User: The target is a diphthamide synthase domain-containing protein from Bacteroidia.

Target sequence: MKAFVSWSSGKDCMHALYHFLKNPENQAVCLLNMSGEGNGQPHSHGISSAMIRKQAARLNIPLLQKTTSRGNYEKNMKEAIARLKSEGVDAGVFGDIYLQEHRTWIERVCGEAGVSAVFPLWDKSTSGLMEQFITERFKTIVVSVRKEKLPKSFLGRLIDNNFLTDIHTFPATDPCGENGEYHTFVFDGPLFVAPILFEKGDITEDDKHWFLDIK

Starting nanobody: QVQLVESGGGLVQAGGSLRLACIASGRTSSLYTMAWFRQAPGKEREFVAAINLSDGNTYYGESVKGRFTISRDNAKNTVYLQMNRLKPEDTAVYFCAALTVVVNFPARPLAYDFWGQGTQVTVSS

Modelled complex:
Amino acid sequence: MKAFVSWSSGKDCMHALYHFLKNPENQAVCLLNMSGEGNGQPHSHGISSAMIRKQAARLNIPLLQKTTSRGNYEKNMKEAIARLKSEGVDAGVFGDIYLQEHRTWIERVCGEAGVSAVFPLWDKSTSGLMEQFITERFKTIVVSVRKEKLPKSFLGRLIDNNFLTDIHTFPATDPCGENGEYHTFVFDGPLFVAPILFEKGDITEDDKHWFLDIK
Amino acid sequence: QVQLVESGGGLVQAGGSLRLACIASGRTSSLYTMAWFRQAPGKEREFVAAINLSDGNTYYGESVKGRFTISRDNAKNTVYLQMNRLKPEDTAVYFCAALTVVVNFPARPLAYDFWGQGTQVTVSS
Repeated sequence: MKAFVSWSSGKDCMHALYHFLKNPENQAVCLLNMSGEGNGQPHSHGISSAMIRKQAARLNIPLLQKTTSRGNYEKNMKEAIARLKSEGVDAGVFGDIYLQEHRTWIERVCGEAGVSAVFPLWDKSTSGLMEQFITERFKTIVVSVRKEKLPKSFLGRLIDNNFLTDIHTFPATDPCGENGEYHTFVFDGPLFVAPILFEKGDITEDDKHWFLDIK
Repeated sequence: QVQLVESGGGLVQAGGSLRLACIASGRTSSLYTMAWFRQAPGKEREFVAAINLSDGNTYYGESVKGRFTISRDNAKNTVYLQMNRLKPEDTAVYFCAALTVVVNFPARPLAYDFWGQGTQVTVSS
């Protein structure tokens, strides 16, 4: 299967890529990052386009960044998929785990663009996925935290066994953050040719989230 | 589960040769690359050589290129490291490693899922 991977720079898309590549007949030929226009911030929860480019370079996988305007997300995604299909892509890989409404939307959009949708993480235990991701040696930092779901102290933490232990003490919070409880950036792991070097920057917030800048 | 067992280490004079073997057992059908790493006391684990088990492509660390040869015997689930013209700086514990995902650059220890216990190679001057 030749596939693009829906890309946000976070742990779930990285983990989906990793599992997709366990079959040697599978090829991840492109990372597809759908980014927002607002202030240069992508839909990857405040991670800059430059950091996503560094990540793609460390994975040695071509990156297609598609800037979305207000109301044009689906149109721009279909255009990107159509381009990739013309280059021999027959599937998209997605890191979604259990939100059926998201899966249904993705399957429709992919189907209309003439590609299949693949969900390597679907319907698996979120605690189990976290344990696997840690055991698989990915190095990951928390870059956003939803104020009503987790304390500010989770911002800037590494995803390790202590993180997993602590997040289990918040029973209303999904360990994988599938409902937007937190977001991550993966900076090293088994697929990387070298780690991404970065510095922690300013902490910012809106009415619902804290964000950690990394540069 | 995959188990990796190294053999063939020992003491050798500078300029001599050794041949290491790594035998894989268990669920070996999931393996794509096997490799050798080495670690001298007080140093980080260094990439030595890797071989892709399907196409036979080989990769070598710069310090061993031209002196060491990695090879495979798929029927025996065994990978060999032929070490020629050994130098005292080749003295280290040599580890066999294996990975289950196709990677573009197999020189990073972080890529490898399974590791052997290691075998000591000592090169006397």

Advisor: All structures and binding outcomes here are computational estimates, and none has been measured.

User: Binder L110, in CDR3, rests against target R137 and G189, and its backbone hydrogen-bonds to R137. Is L110I expected to enhance or reduce affinity?

Advisor: It is expected to enhance it, making this the best design so far. Isoleucine keeps the same contacts, although binder D113 loses a hydrogen bond to target Y18. The contacts don't explain the gain; perhaps branching nearer the backbone steadies the loop.

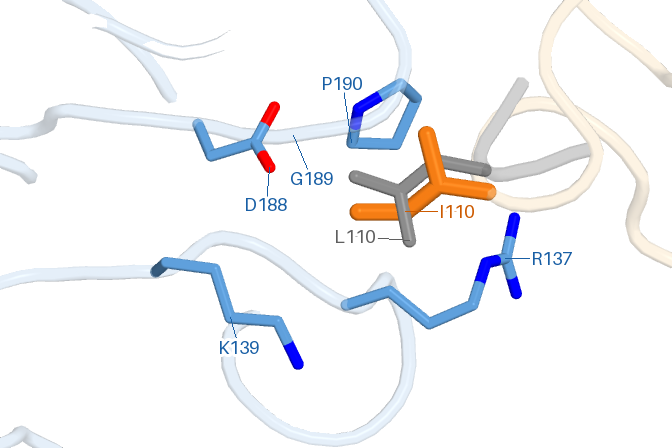
L110I beside target R137, G189 and P190, with the old side chain gray, the new one orange and target residues blue. Throughout, dashed lines are the polar contacts of just the one model drawn; the text goes by what most predictions agree on, which may be fewer bonds.

User: Binder T100, in CDR3, hydrogen-bonds to target K22. Does T100V gain or lose affinity compared with the best design so far?

Advisor: It is predicted to lose a great deal, so threonine stays. The variant cannot be placed reliably on the target. Valine has a similar shape but no hydroxyl, which suggests that the hydrogen bond matters.

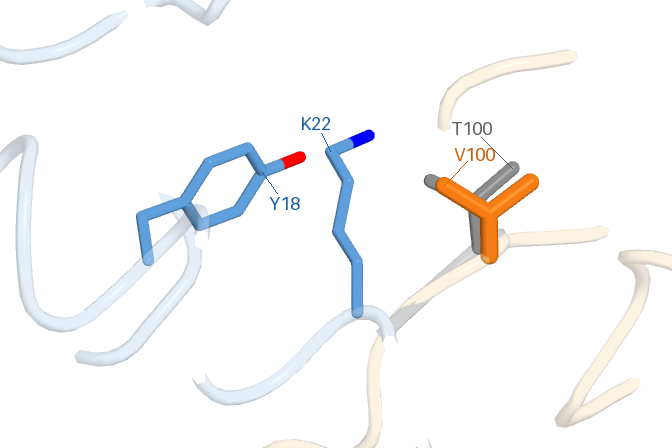
T100V overlaid on the earlier design's pose, near target Y18 and K22.

User: Binder N104, in CDR3, hydrogen-bonds to the backbone of target L59 and lies against N60. What is the predicted binding consequence of N104L?

Advisor: Decline. It is a large one, and the replacement is dropped. No dependable bound arrangement emerges, possibly because leucine is too bulky for this spot.

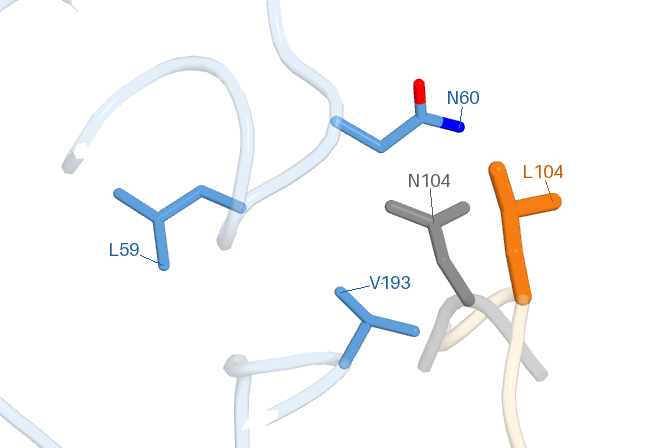
N104L near target L59, N60 and V193.

User: Binder R108, in CDR3, forms a salt bridge with target D188, hydrogen-bonds to the F192 backbone and leans on V193 and A194. Should R108V enhance or reduce affinity?

Advisor: It is expected to reduce it sharply, so arginine stays. The modelled complex becomes uncertain, probably because short, uncharged valine can supply neither polar interaction.

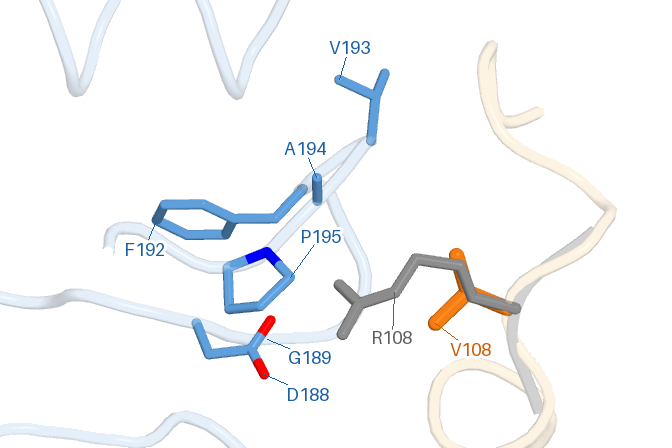
R108V overlaid on the earlier design's pose, near target D188, F192, V193 and A194.

User: Binder N104 still meets the target's L59 backbone and N60. Does N104P gain or lose affinity?

Advisor: It gains predicted affinity and is carried forward. Proline gives up the hydrogen bond and only grazes target N60, so that bond appears dispensable. Its compact ring may hold the loop in a favorable shape, which leucine could not do.

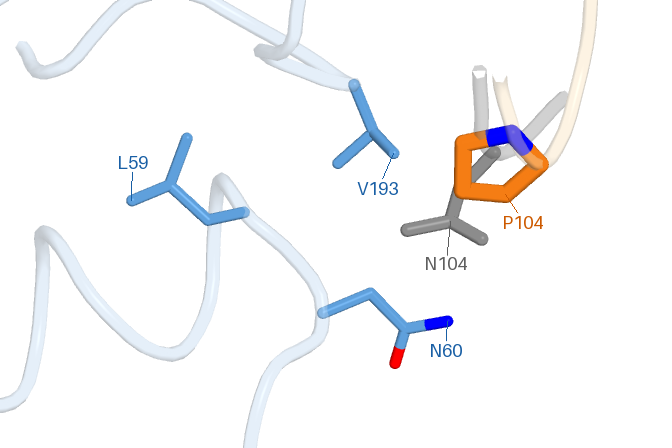
N104P near target L59, N60 and V193.

User: Binder Y112, in CDR3, only brushes target R137. What verdict describes the predicted effect of Y112R on binding?

Advisor: Decline. The drop is steep, with no trustworthy placement on the target, and tyrosine stays. Arginine might repel target R137, or the aromatic ring may be needed to support the binder's own loop.

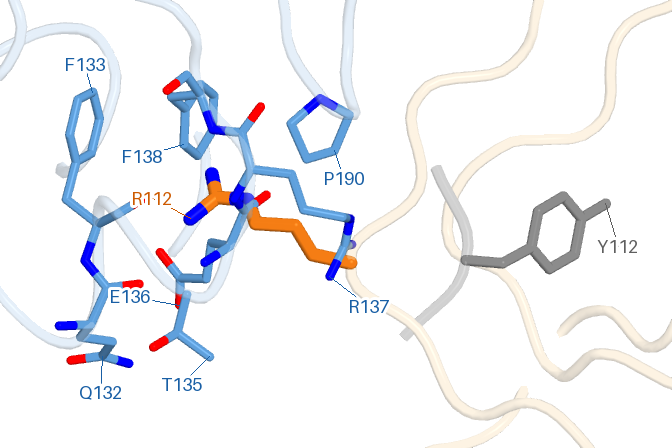
Y112R overlaid on the earlier design's pose, near target E136, R137, F138 and P190.

User: Binder F105, in CDR3, starts out against target V193 but has no consistent contact in the best design so far. Is F105N expected to enhance or reduce affinity?

Advisor: It is expected to enhance it greatly, and it is kept. Asparagine nestles against target V193 and hydrogen-bonds to its backbone. Binder P104 now settles onto target L191 and V193, while binder R108 loses its packing against V193. A smaller, polar side chain probably lets the loop seat better while pairing with exposed backbone.

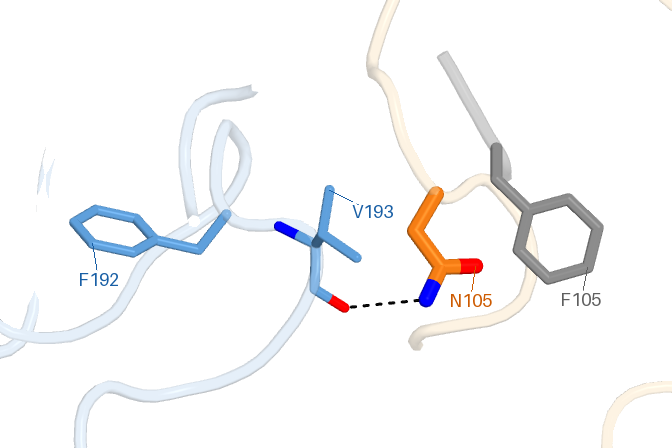
F105N beside target F192 and V193.

User: Binder Y32, in CDR1, hydrogen-bonds to the backbone of target K22 and rests on K22 and P24. Does Y32R gain or lose affinity?

Advisor: It gains modelled affinity and becomes the best design so far. Arginine keeps the hydrogen bond and the P24 contact. Packing against target K22 passes to binder V101, which loses its contact with target L191. Arginine's flexibility may allow a better fit while still reaching the backbone.

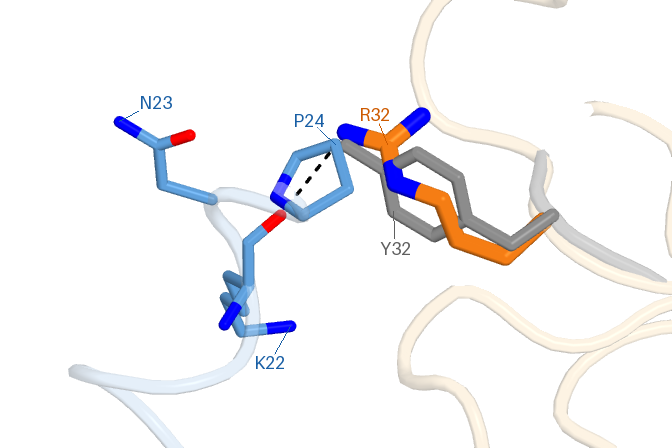
Y32R beside target K22, N23 and P24.

User: Binder V102, in CDR3, now only skims target L191. What binding change is predicted for V102N?

Advisor: None. Valine stays. Asparagine makes the same faint contact, so there is probably little here for a polar group to gain or disturb.

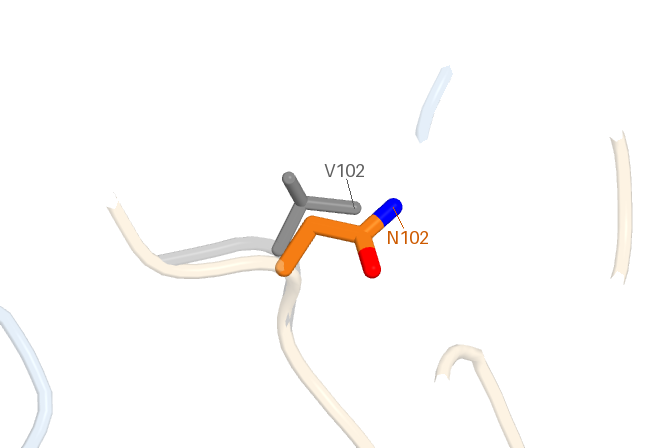
V102N, with no target residue close enough to be drawn.

User: Binder V103, in CDR3, lightly touches target P190 and L191. Should V103I enhance or reduce affinity?

Advisor: It is expected to reduce it substantially and is set aside. Isoleucine touches the same pair just as lightly, but binder P104 loses its packing against target L191. The extra carbon may nudge the loop out of position.

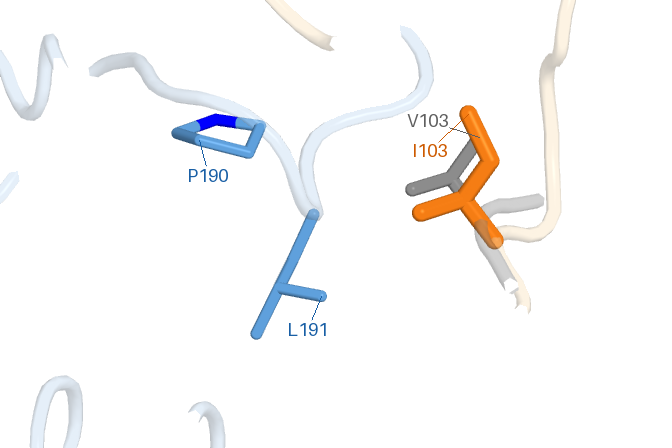
V103I beside target P190 and L191.

User: Binder V102 still has only its glancing contact with target L191. Does V102L gain or lose affinity?

Advisor: Neither; computed affinity is about the same, and valine stays. Leucine also just grazes L191. Together with the asparagine result, this suggests that the side chain contributes little to the interface.

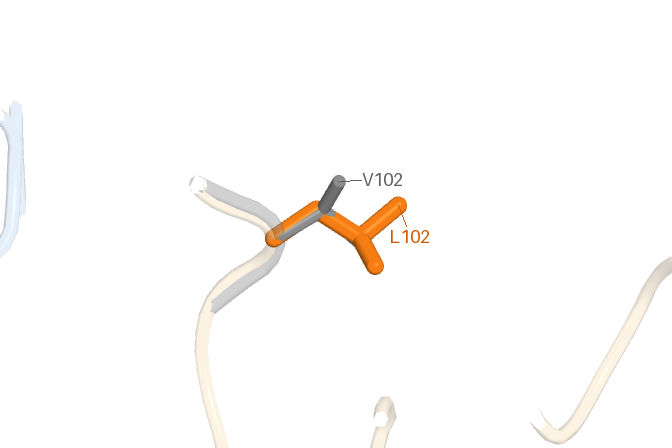
V102L, with no target residue near enough to show.

User: Binder I110 lies against target R137 and G189, with a hydrogen bond from its own backbone to R137. What is the predicted consequence of I110A?

Advisor: Decline. The loss is large, so isoleucine stays. Alanine keeps the hydrogen bond, and the backbone of binder A111 gains one to target R137, but the packing against R137 and G189 disappears. That nonpolar bulk seems to be worth more than the added bond.

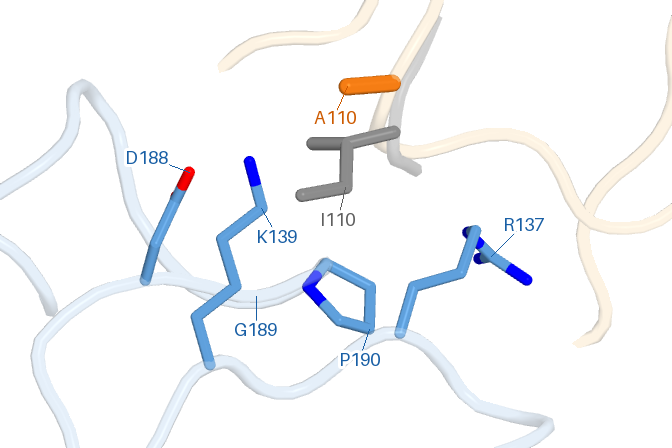
I110A near target R137, G189 and P190.

User: Binder A111, in CDR3, makes marginal contact with target R137 and P190. Is A111N expected to enhance or reduce affinity?

Advisor: It is expected to reduce it severely, and alanine remains. Asparagine brushes those residues plus target G189 and L191, without engaging any firmly. The contacts offer no clear cause, though the amide may be crowded and lack a hydrogen-bond partner.

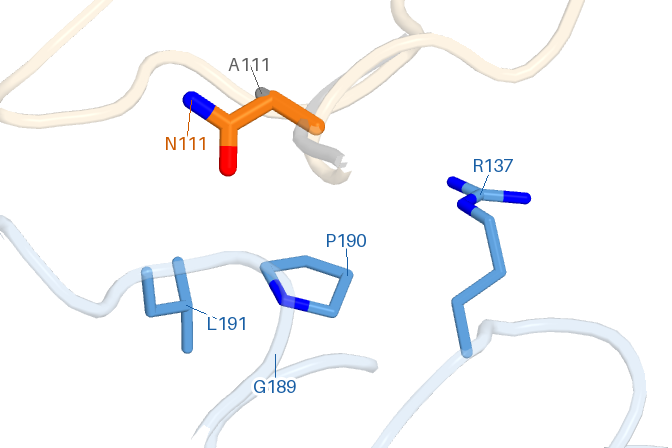
A111N among target R137, G189, P190 and L191.

User: Binder R108 still has its salt bridge to target D188, its hydrogen bond to the F192 backbone and its contact with A194. Does R108A gain or lose affinity?

Advisor: It is predicted to lose heavily and is discarded. Alanine makes no lasting contact with the target. As with valine, the likely cause is the loss of arginine's reach, charge and hydrogen bonding.

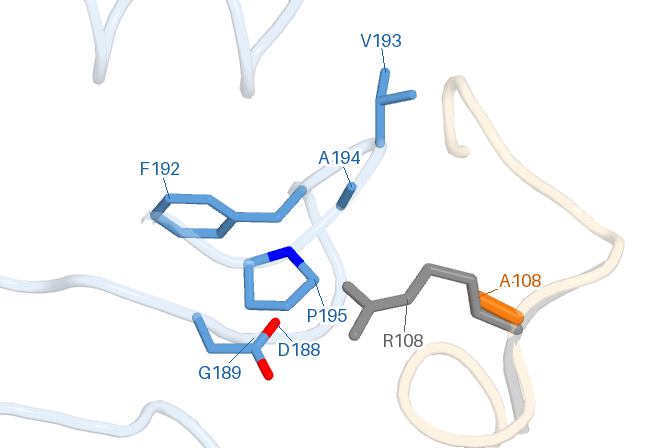
R108A near target D188, F192 and A194.

User: Binder V103 remains in slight contact with target P190 and L191. Which word describes the predicted effect of V103L on binding?

Advisor: Decline. It is a big one, so valine stays. Leucine presses more fully against both residues, and the backbone of binder A111 gains a hydrogen bond to target R137. Yet binder P104 loses its packing against target L191, just as with V103I, suggesting that extra bulk here unseats its neighbor.

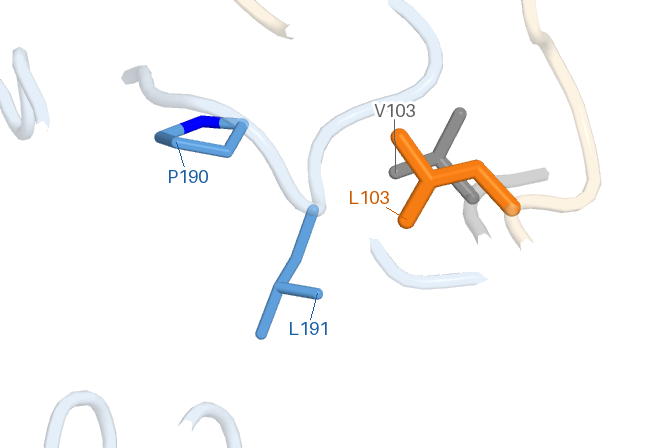
V103L beside target P190 and L191.

User: Binder I110 retains its backbone hydrogen bond to target R137 and its packing against R137 and G189. Should I110P enhance or reduce affinity?

Advisor: It is expected to reduce it greatly, so isoleucine stays. Proline preserves the hydrogen bond but, like alanine, loses the packing. Leucine and isoleucine both provide it, so this position probably needs a larger aliphatic side chain.

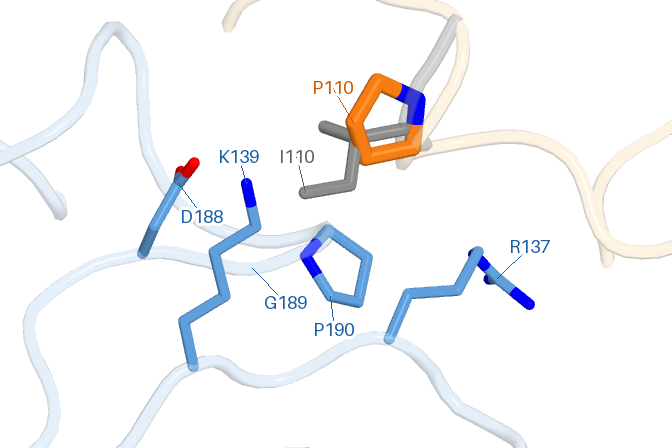
I110P near target R137, G189 and P190.

User: Which design is best overall?

Advisor: The Y32R/N104P/F105N/L110I variant. It is predicted to bind far better than the starting nanobody, and its interface is modelled with confidence.

Final sequence: QVQLVESGGGLVQAGGSLRLACIASGRTSSLRTMAWFRQAPGKEREFVAAINLSDGNTYYGESVKGRFTISRDNAKNTVYLQMNRLKPEDTAVYFCAALTVVVPNPARPIAYDFWGQGTQVTVSS

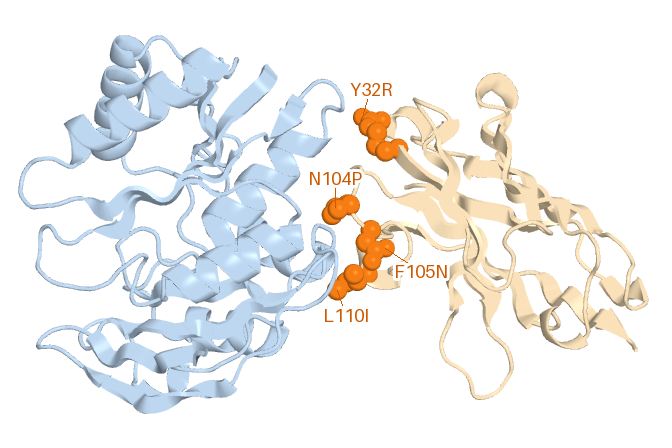
The whole final complex, with the target pale blue, the binder pale orange and the side chains of Y32R/N104P/F105N/L110I as orange spheres.

User: What does this target want from a binder?

Advisor: The predictions favor a CDR3 fitted along target D188 to A194 and against R137. On the binder, that means arginine at 108 to reach target D188 and the F192 backbone, asparagine at 105 for the V193 backbone, compact proline at 104 against L191 and V193, and isoleucine at 110 against R137 and G189. Binder D113 adds a salt bridge to target R137, though no variant tests it.

Around the target helix bearing K22, they favor arginine over tyrosine at binder position 32 and a hydroxyl-bearing threonine at 100. Binder V101, also untested, covers target Y18, L21 and K22.

They disfavor short side chains at binder positions 108 and 110, larger ones at 103 and 111, leucine at 104 and arginine at 112, while 102 tolerates both replacements tried. Light contact does not mean a position is free to change, since it may help shape the loop that carries the interface.